The target is BLOC-1-related complex subunit 7, from Echinodermata.

Target sequence: MAMQPHNMDPRLPLKIQENVTDLGSLTRQVLRSSKSNEMLLHAAKNFASQEGTVESSLQTLKKMDILASHLRFQAEAIERNVEVMDTLQDQLSTLQR

Starting minibinder sequence: MSKKEKLKKAIEEQLEKFEKNLEEAKELKESIKEELGEENAPPKSIFVGAADSYIEAYEALIDMAKDMLKKL

Modelled complex:
């Protein structure tokens, strides 16, 4: 943990750490959502086979796969952005000592 | 360029990137609603929830960057 610089709000480094922890939890939540989509695909196929709705269900699940890829890309980008901000915060702290 | 000026420029560049990413996350949320319809059931609620969390994360990163600029 970086030392808090003089005359800075002492909560700023803690706020940064909380944001990093929250983003990590968020990333794991997004990954679990992708697994939930696979389980729903299985259930939808079983249900729709008797109603003739398989085509509509499959198209929806294809859309969900595309959206899940976008969400994963965003989660990975956020993780990188947090690392950049950690670096900049360290530089700011050094500058103000 | 001084170390302070280099740091300020780097933070300003990240702030601009985060504001763009925030708009992209909001557009993604609207795309989820449009693609998956108006039903509020899994998996739509999970995807919308993830997009909302990304919006909140970028808002926090923006706030952090602005606070850092104020302290320079």

Every judgment of binding here, like every structure, comes from computed predictions rather than measurement.

The first variant takes the starting design as its template and changes A to F at position 50 and M to S at position 68, both in the binder's second helix. A50 touches target L71, while M68 lies against target L88, Q89 and L92. Introduce this pair and what you get is essentially no shift in predicted binding, so the template stays. F50 reaches target L23 and L26 as well as L71, and S68 trades its packing for a hydrogen bond to target Q89. A gain at one site may offset a loss at the other.

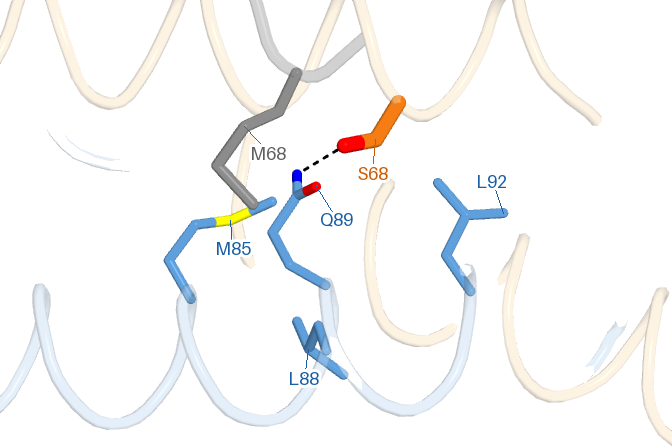
M to S at position 68 beside target M85, L88, Q89 and L92, with the old side chain gray, the new one orange and target residues blue. Here and below, any dashes link polar atoms that lie close in one sampled model; a bond that most other predictions lack is treated as absent in the text.

Next come F to M at position 47 and M to Q at position 64, again in the second helix. Binder F47 rests on target M64, L67, A68 and L71, and binder M64 on target I16 and M85. Consider the two together: they help predicted binding, and this variant becomes the template. M47 keeps target M64, A68 and L71, Q64 keeps target M85, and binder L61 and M68 add contacts with target V82 and M85, respectively. Flexible methionine may fit the nonpolar patch better than a rigid ring, although neither replacement is tested alone.

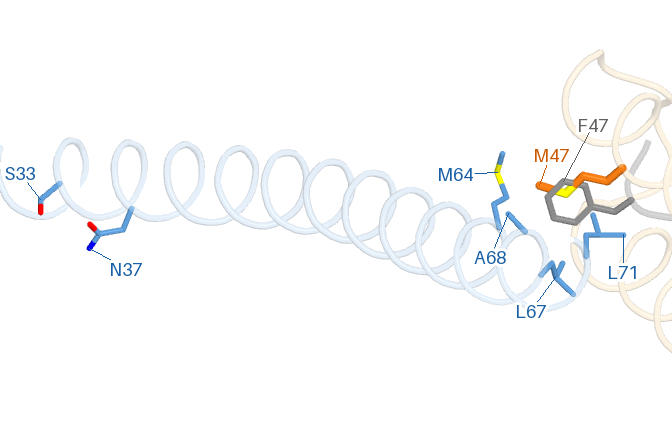
F to M at position 47, with target M64, L67, A68 and L71.

The next variant changes I to E at position 32, in the first helix, and L to W at position 36, in the connecting loop. I32 contacts target L67 and L71, and L36 contacts target M64 and L67. When binding is assessed, the variant is predicted to bind less strongly than the template. E32 makes no lasting contact, W36 only grazes target T60, and the binder shifts, drawing its L28 off target H70 and L71. A charge and a bulky ring probably match this hydrophobic surface poorly.

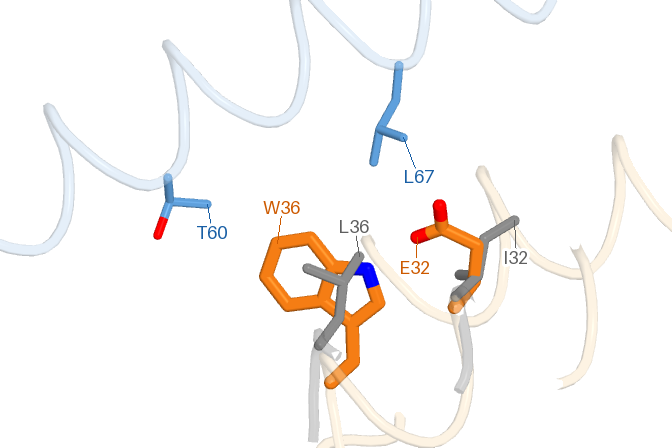
I to E at position 32 and L to W at position 36, with target T60 and L67.

Now take K to R at position 4, in the first helix, and A to R at position 51, in the second. K4 only brushes target L95, as A51 does target L71. With these replacements, the binder is expected to rank far below the template. R4 remains marginal and R51 finds no stable partner, while the binder moves and its L28 and I32 both leave target L71. The likelier culprit is the long, charged side chain at position 51, beside a nonpolar patch.

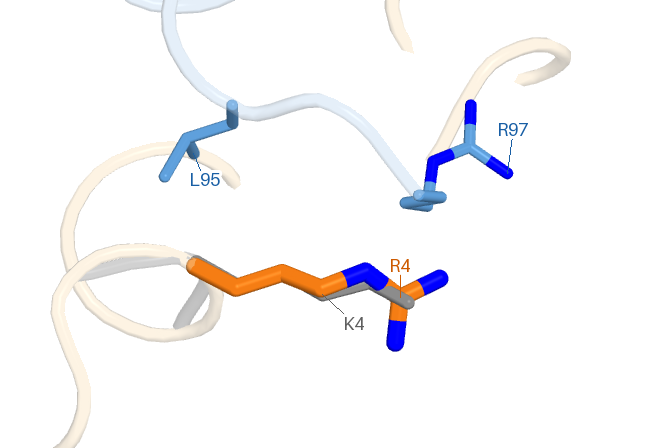
K to R at position 4, with target L95 and R97.

Another variant pairs L to F at position 36 with Y to L at position 58. Loop residue L36 lies on target M64 and L67, while Y58, in the second helix, hydrogen-bonds to target Q74 and leans on I78. Introduce both and what you get is a large decline in predicted binding. F36 retains only target M64, and L58 has no consistent contact. Leucine lacks tyrosine's reach and hydroxyl group, which may explain part of the loss. A new salt bridge from binder E35 to target K63 does not make up for it.

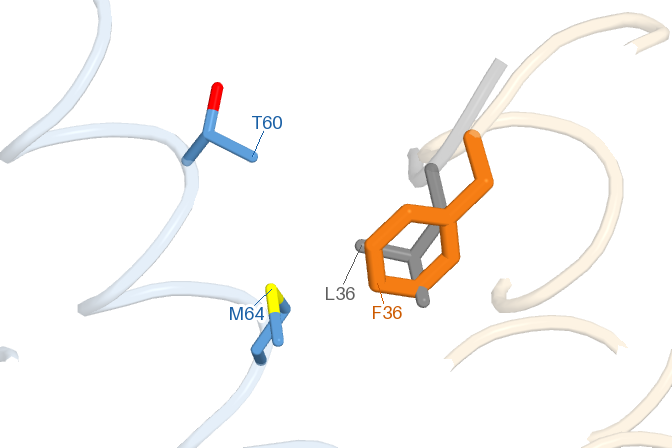
L to F at position 36, with target T60 and M64.

The following replacements are Y to D at position 54 and K to Q at position 71, both in the second helix. Y54 spreads over target L71, Q74, A75 and I78 and hydrogen-bonds to the backbone of that leucine. Binder K71 touches target L92 and makes a backbone hydrogen bond with Q96. Let's look at their effect: they help predicted binding, and both enter the template. Q71 preserves the lysine's contacts. D54 touches target I78 and hydrogen-bonds to Q74, taking over that role from binder Y58. In the first helix, binder I11, Q14 and L28 all gain contacts, so a smaller residue at position 54 may let the two helices settle better against the target.

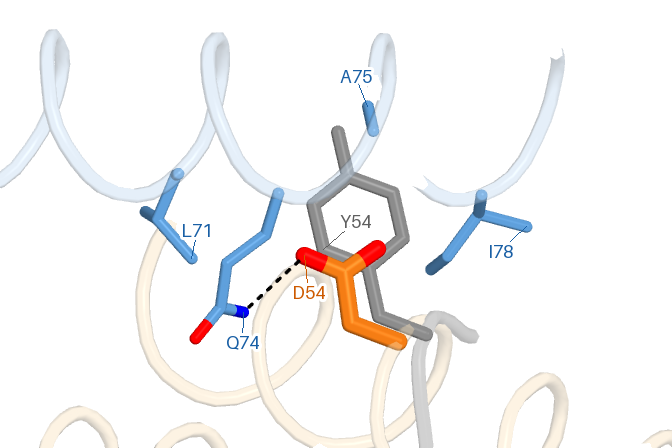
Y to D at position 54, with target L71, Q74, A75 and I78.

This template next receives L to N at position 28 and A to S at position 50. L28 sits against target H70, L71 and Q74, and A50 meets target L71 from the other helix. Assessed for binding, the variant is predicted to hold the target far less strongly than the template. N28 and S50 merely skim target H70 and L71, respectively, and binder I32 and L36 lose contacts too. Both replacements put polar groups near target L71, which probably loosens the hydrophobic cluster around it.

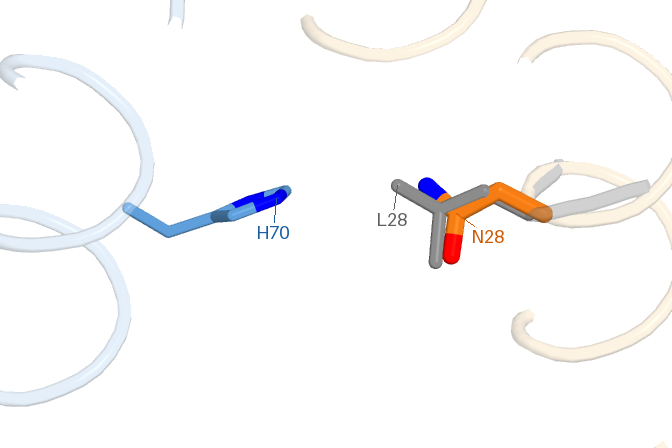
L to N at position 28, with target H70.

Two first-helix replacements follow, E to R at position 24 and I to F at position 32. E24 hardly reaches target Q74, whereas I32 nestles against target L67 and L71. With this pair, the binder is predicted to fall far below the template. R24 has no regular partner. F32 still touches both leucines, but binder L28, L36 and N40 lose target Q74, L67 and M64, respectively. The larger ring may keep its own contacts while prying its neighbors away.

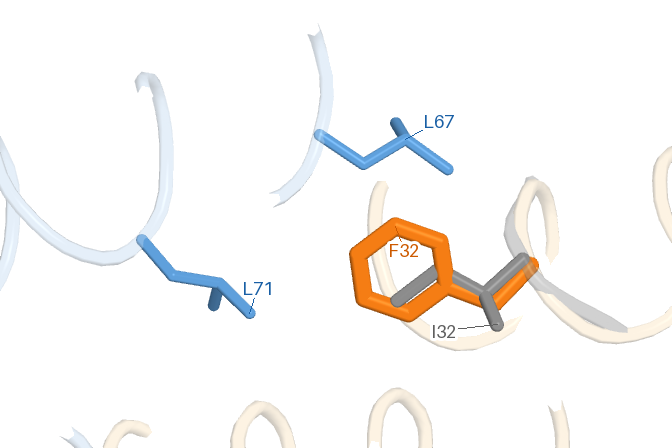
I to F at position 32, with target L67 and L71.

Also in the first helix are A to P at position 10 and A to L at position 25. These alanines make only glancing contact, A10 with target L88 and A25 with target Q74. Make the two replacements and the result is a decline in predicted binding. L25 now presses on target Q74, but binder L28 loses its contact with that residue and D54 its hydrogen bond, suggesting that the leucine displaces useful partners. P10 stays peripheral, though proline, which lacks a backbone NH, may also strain the helix.

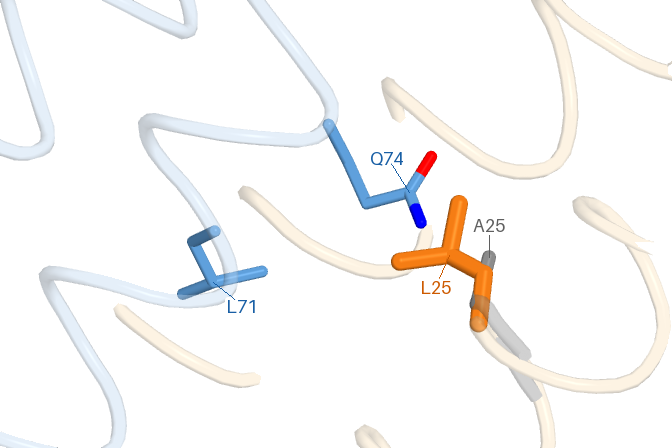
A to L at position 25, with target L71 and Q74.

The next variant combines I to L at position 32 with D to Y at position 54, restoring the starting tyrosine. I32 touches target L67 and L71, and D54 hydrogen-bonds to target Q74 and touches I78. Let's consider this combination: it badly hurts predicted binding. L32 meets the same leucines and Y54 recovers its broad footprint, yet binder Q14, L28 and L36 each lose contact with part of the target. This supports the idea that aspartate suits position 54 better despite touching less, although the altered branching at position 32 may share the blame.

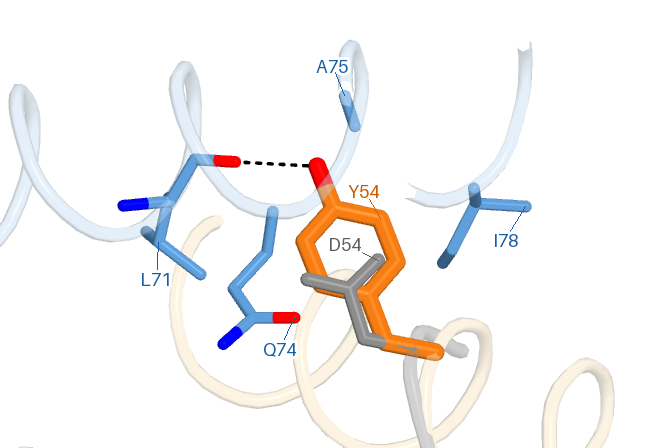
D to Y at position 54, with target L71, Q74, A75 and I78.

Two side chains are then shortened, by I to A at position 11 and E to D at position 24. I11 rests on target L88, and E24 is at the fringe of target Q74. In the computed assessment, the variant binds about as strongly as the template, which is retained. A11 largely withdraws from target L88, but neighboring binder A10 moves against it, perhaps compensating. D24 is as marginal as the glutamate.

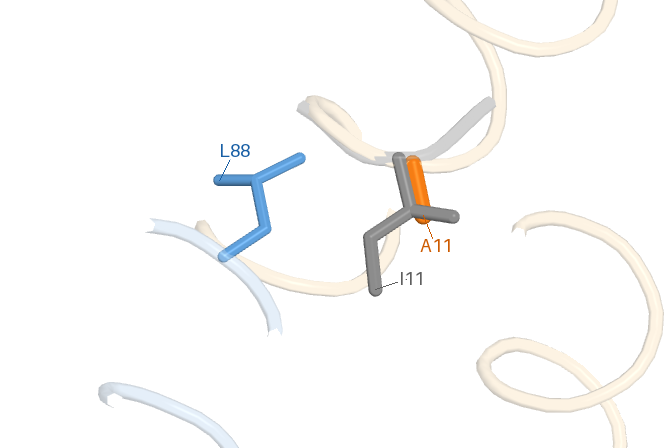
I to A at position 11, with target L88.

Now come F to Y at position 18 and A to L at position 51, one in each helix. F18 lies against target N81 and M85, and A51 lightly touches target L71. With these replacements, the binder is expected to rank below the template. Y18 keeps its packing and adds a hydrogen bond to the backbone of target N81. L51 engages target L71, but binder L28 and I32 both lose that leucine. The same losses accompany arginine at position 51, which hints that size itself is the difficulty.

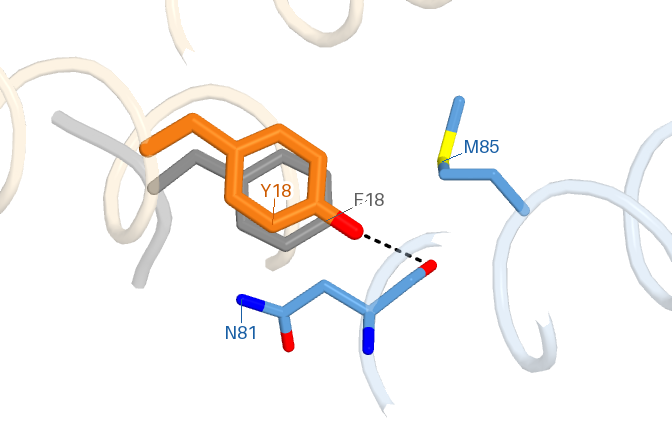
F to Y at position 18, with target N81 and M85.

A further variant carries A to R at position 10 and I to L at position 11. Both old residues face target L88, A10 faintly and I11 in full contact. Introduce the pair and what you get is no real shift in predicted binding, and the template is unchanged. R10 lies on target L88, and L11 spans target M85 and L88. Meanwhile binder Q14 loses target M85, and the hydrogen bond from binder D54 to target Q74 disappears, so the contacts seem to be redistributed with little net gain.

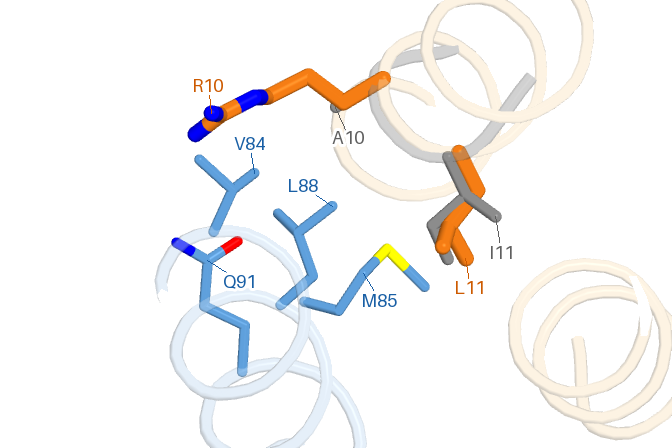
A to R at position 10 and I to L at position 11, with target V84, M85, L88 and Q91.

Next are N to S at position 21 and M to K at position 47. N21 scarcely meets target N81, while M47 in this template covers target M64, L67, A68 and L71. Let's weigh these replacements: they hurt predicted binding. K47 keeps only target M64 and L71, S21 has no persistent contact, and binder K17 loses its hydrogen bond to target N81. Lysine can imitate methionine's long chain, but its charged tip is probably unwelcome on this nonpolar surface.

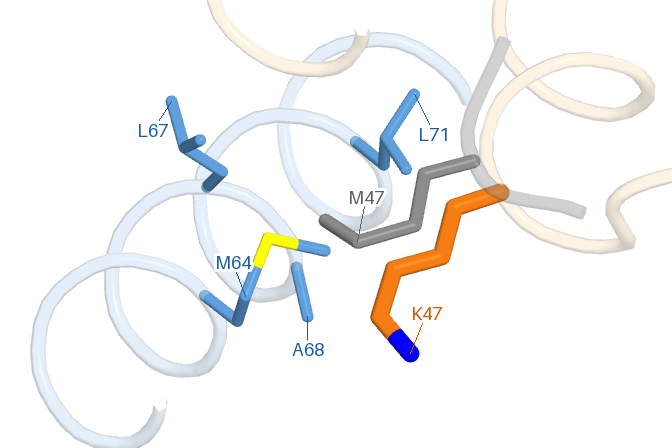
M to K at position 47, with target M64, L67, A68 and L71.

Near the two ends of the binder chain, a variant changes K to L at position 4 and L to F at position 72. K4 just reaches target L95, and L72 leans on target L92. When its binding is assessed, the variant is predicted to bind about as strongly as the template, and it is not carried forward. L4 now sits against target L95, and F72 keeps target L92. Extra hydrophobic bulk seems to offer little at this edge of the interface.

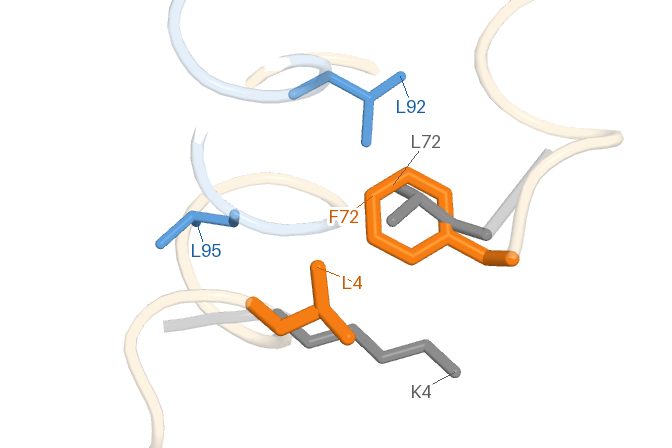
K to L at position 4 and L to F at position 72, with target L92 and L95.

Another variant joins A to D at position 25 with A to L at position 51. The alanines make slight contact with target Q74 and L71, respectively. With both replaced, the binder is predicted to rank far below the template. D25 hydrogen-bonds to target H70 and L51 contacts target L71, but once again binder L28 and I32 come away from that leucine. Crowding at position 51 is a plausible cause, and a charge at position 25 may add to the cost.

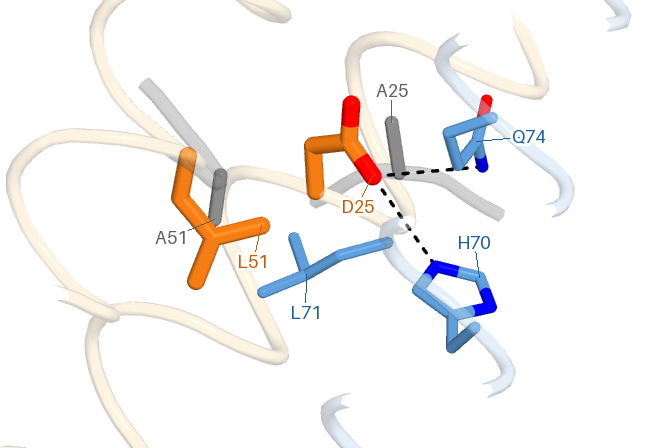
A to D at position 25 and A to L at position 51, with target H70, L71 and Q74.

Then come L to N at position 7 and M to V at position 68. L7 fits among target L88, Q91, L92 and L95, while M68, from the other helix, meets target M85, L88, Q89 and L92. Introduce these and you get a steep decline in predicted binding. The binder cannot be placed reliably on the target, so no new contacts can be read. Because serine at position 68 is tolerated in an earlier variant, suspicion falls mainly on the loss of hydrophobic L7, though valine, a weaker helix former than methionine, may contribute.

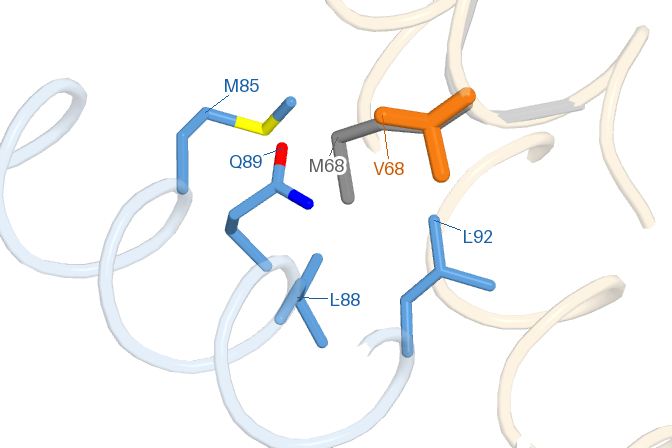
M to V at position 68, overlaid on the template's pose, with target M85, L88, Q89 and L92.

Take also L to I at position 7 and Q to M at position 14. L7 contacts target L88, Q91, L92 and L95, and Q14 lies along target V84 and M85. Consider them together: they hurt predicted binding, and the template stands. M14 extends to target L88, but I7 holds only target Q91 and L95. Isoleucine is as hydrophobic as leucine yet branches nearer the backbone, so shape probably matters here as well as chemistry.

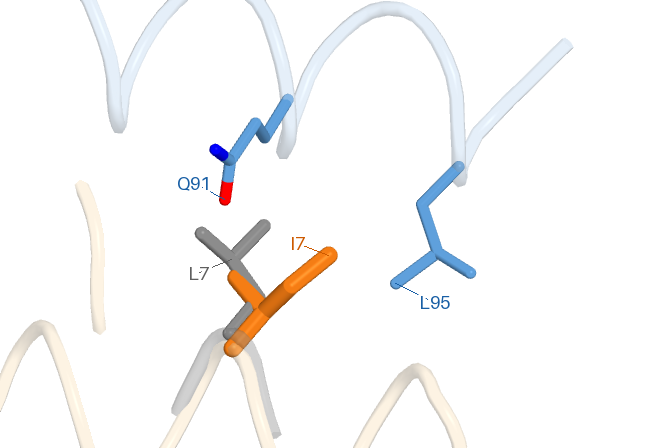
L to I at position 7, with target Q91 and L95.

The best design overall carries F to M at position 47, Y to D at position 54, M to Q at position 64 and K to Q at position 71. It is predicted to bind far better than the starting design, and its interface is modelled with confidence.

Final sequence: MSKKEKLKKAIEEQLEKFEKNLEEAKELKESIKEELGEENAPPKSIMVGAADSDIEAYEALIDQAKDMLKQL

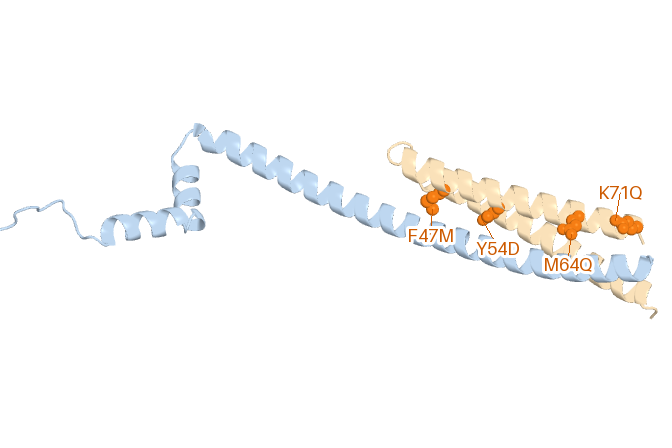
The whole final complex, with the target pale blue, the binder pale orange and side chains that differ from the start as orange spheres.

The predictions favor a binder that covers two hydrophobic stretches of this target and meets the polar residues between them. Around target M64, L67 and L71, they favor medium-sized nonpolar side chains at binder L28, I32, L36 and M47, with small alanines nearby at positions 25 and 51. Around target M85, L88, L92 and L95, they favor leucine at binder position 7, accompanied in the best design by F18, Q64, M68, Q71 and L72. In between, they favor a short hydrogen-bonding D54 facing target Q74, while binder Y58 rests on target I78 and joins binder K17 in hydrogen-bonding to target N81.

Since the replacements come in pairs, these assignments remain inferences. The predictions argue against polar or charged groups at binder positions 7, 28, 32 and 47, aromatic rings at 32, 36 and 54, larger residues at 25 and 51, and proline within the first helix. Binder positions 11 and 72 appear more forgiving. Above all, they favor side chains that leave their neighbors' packing intact, especially around target L71.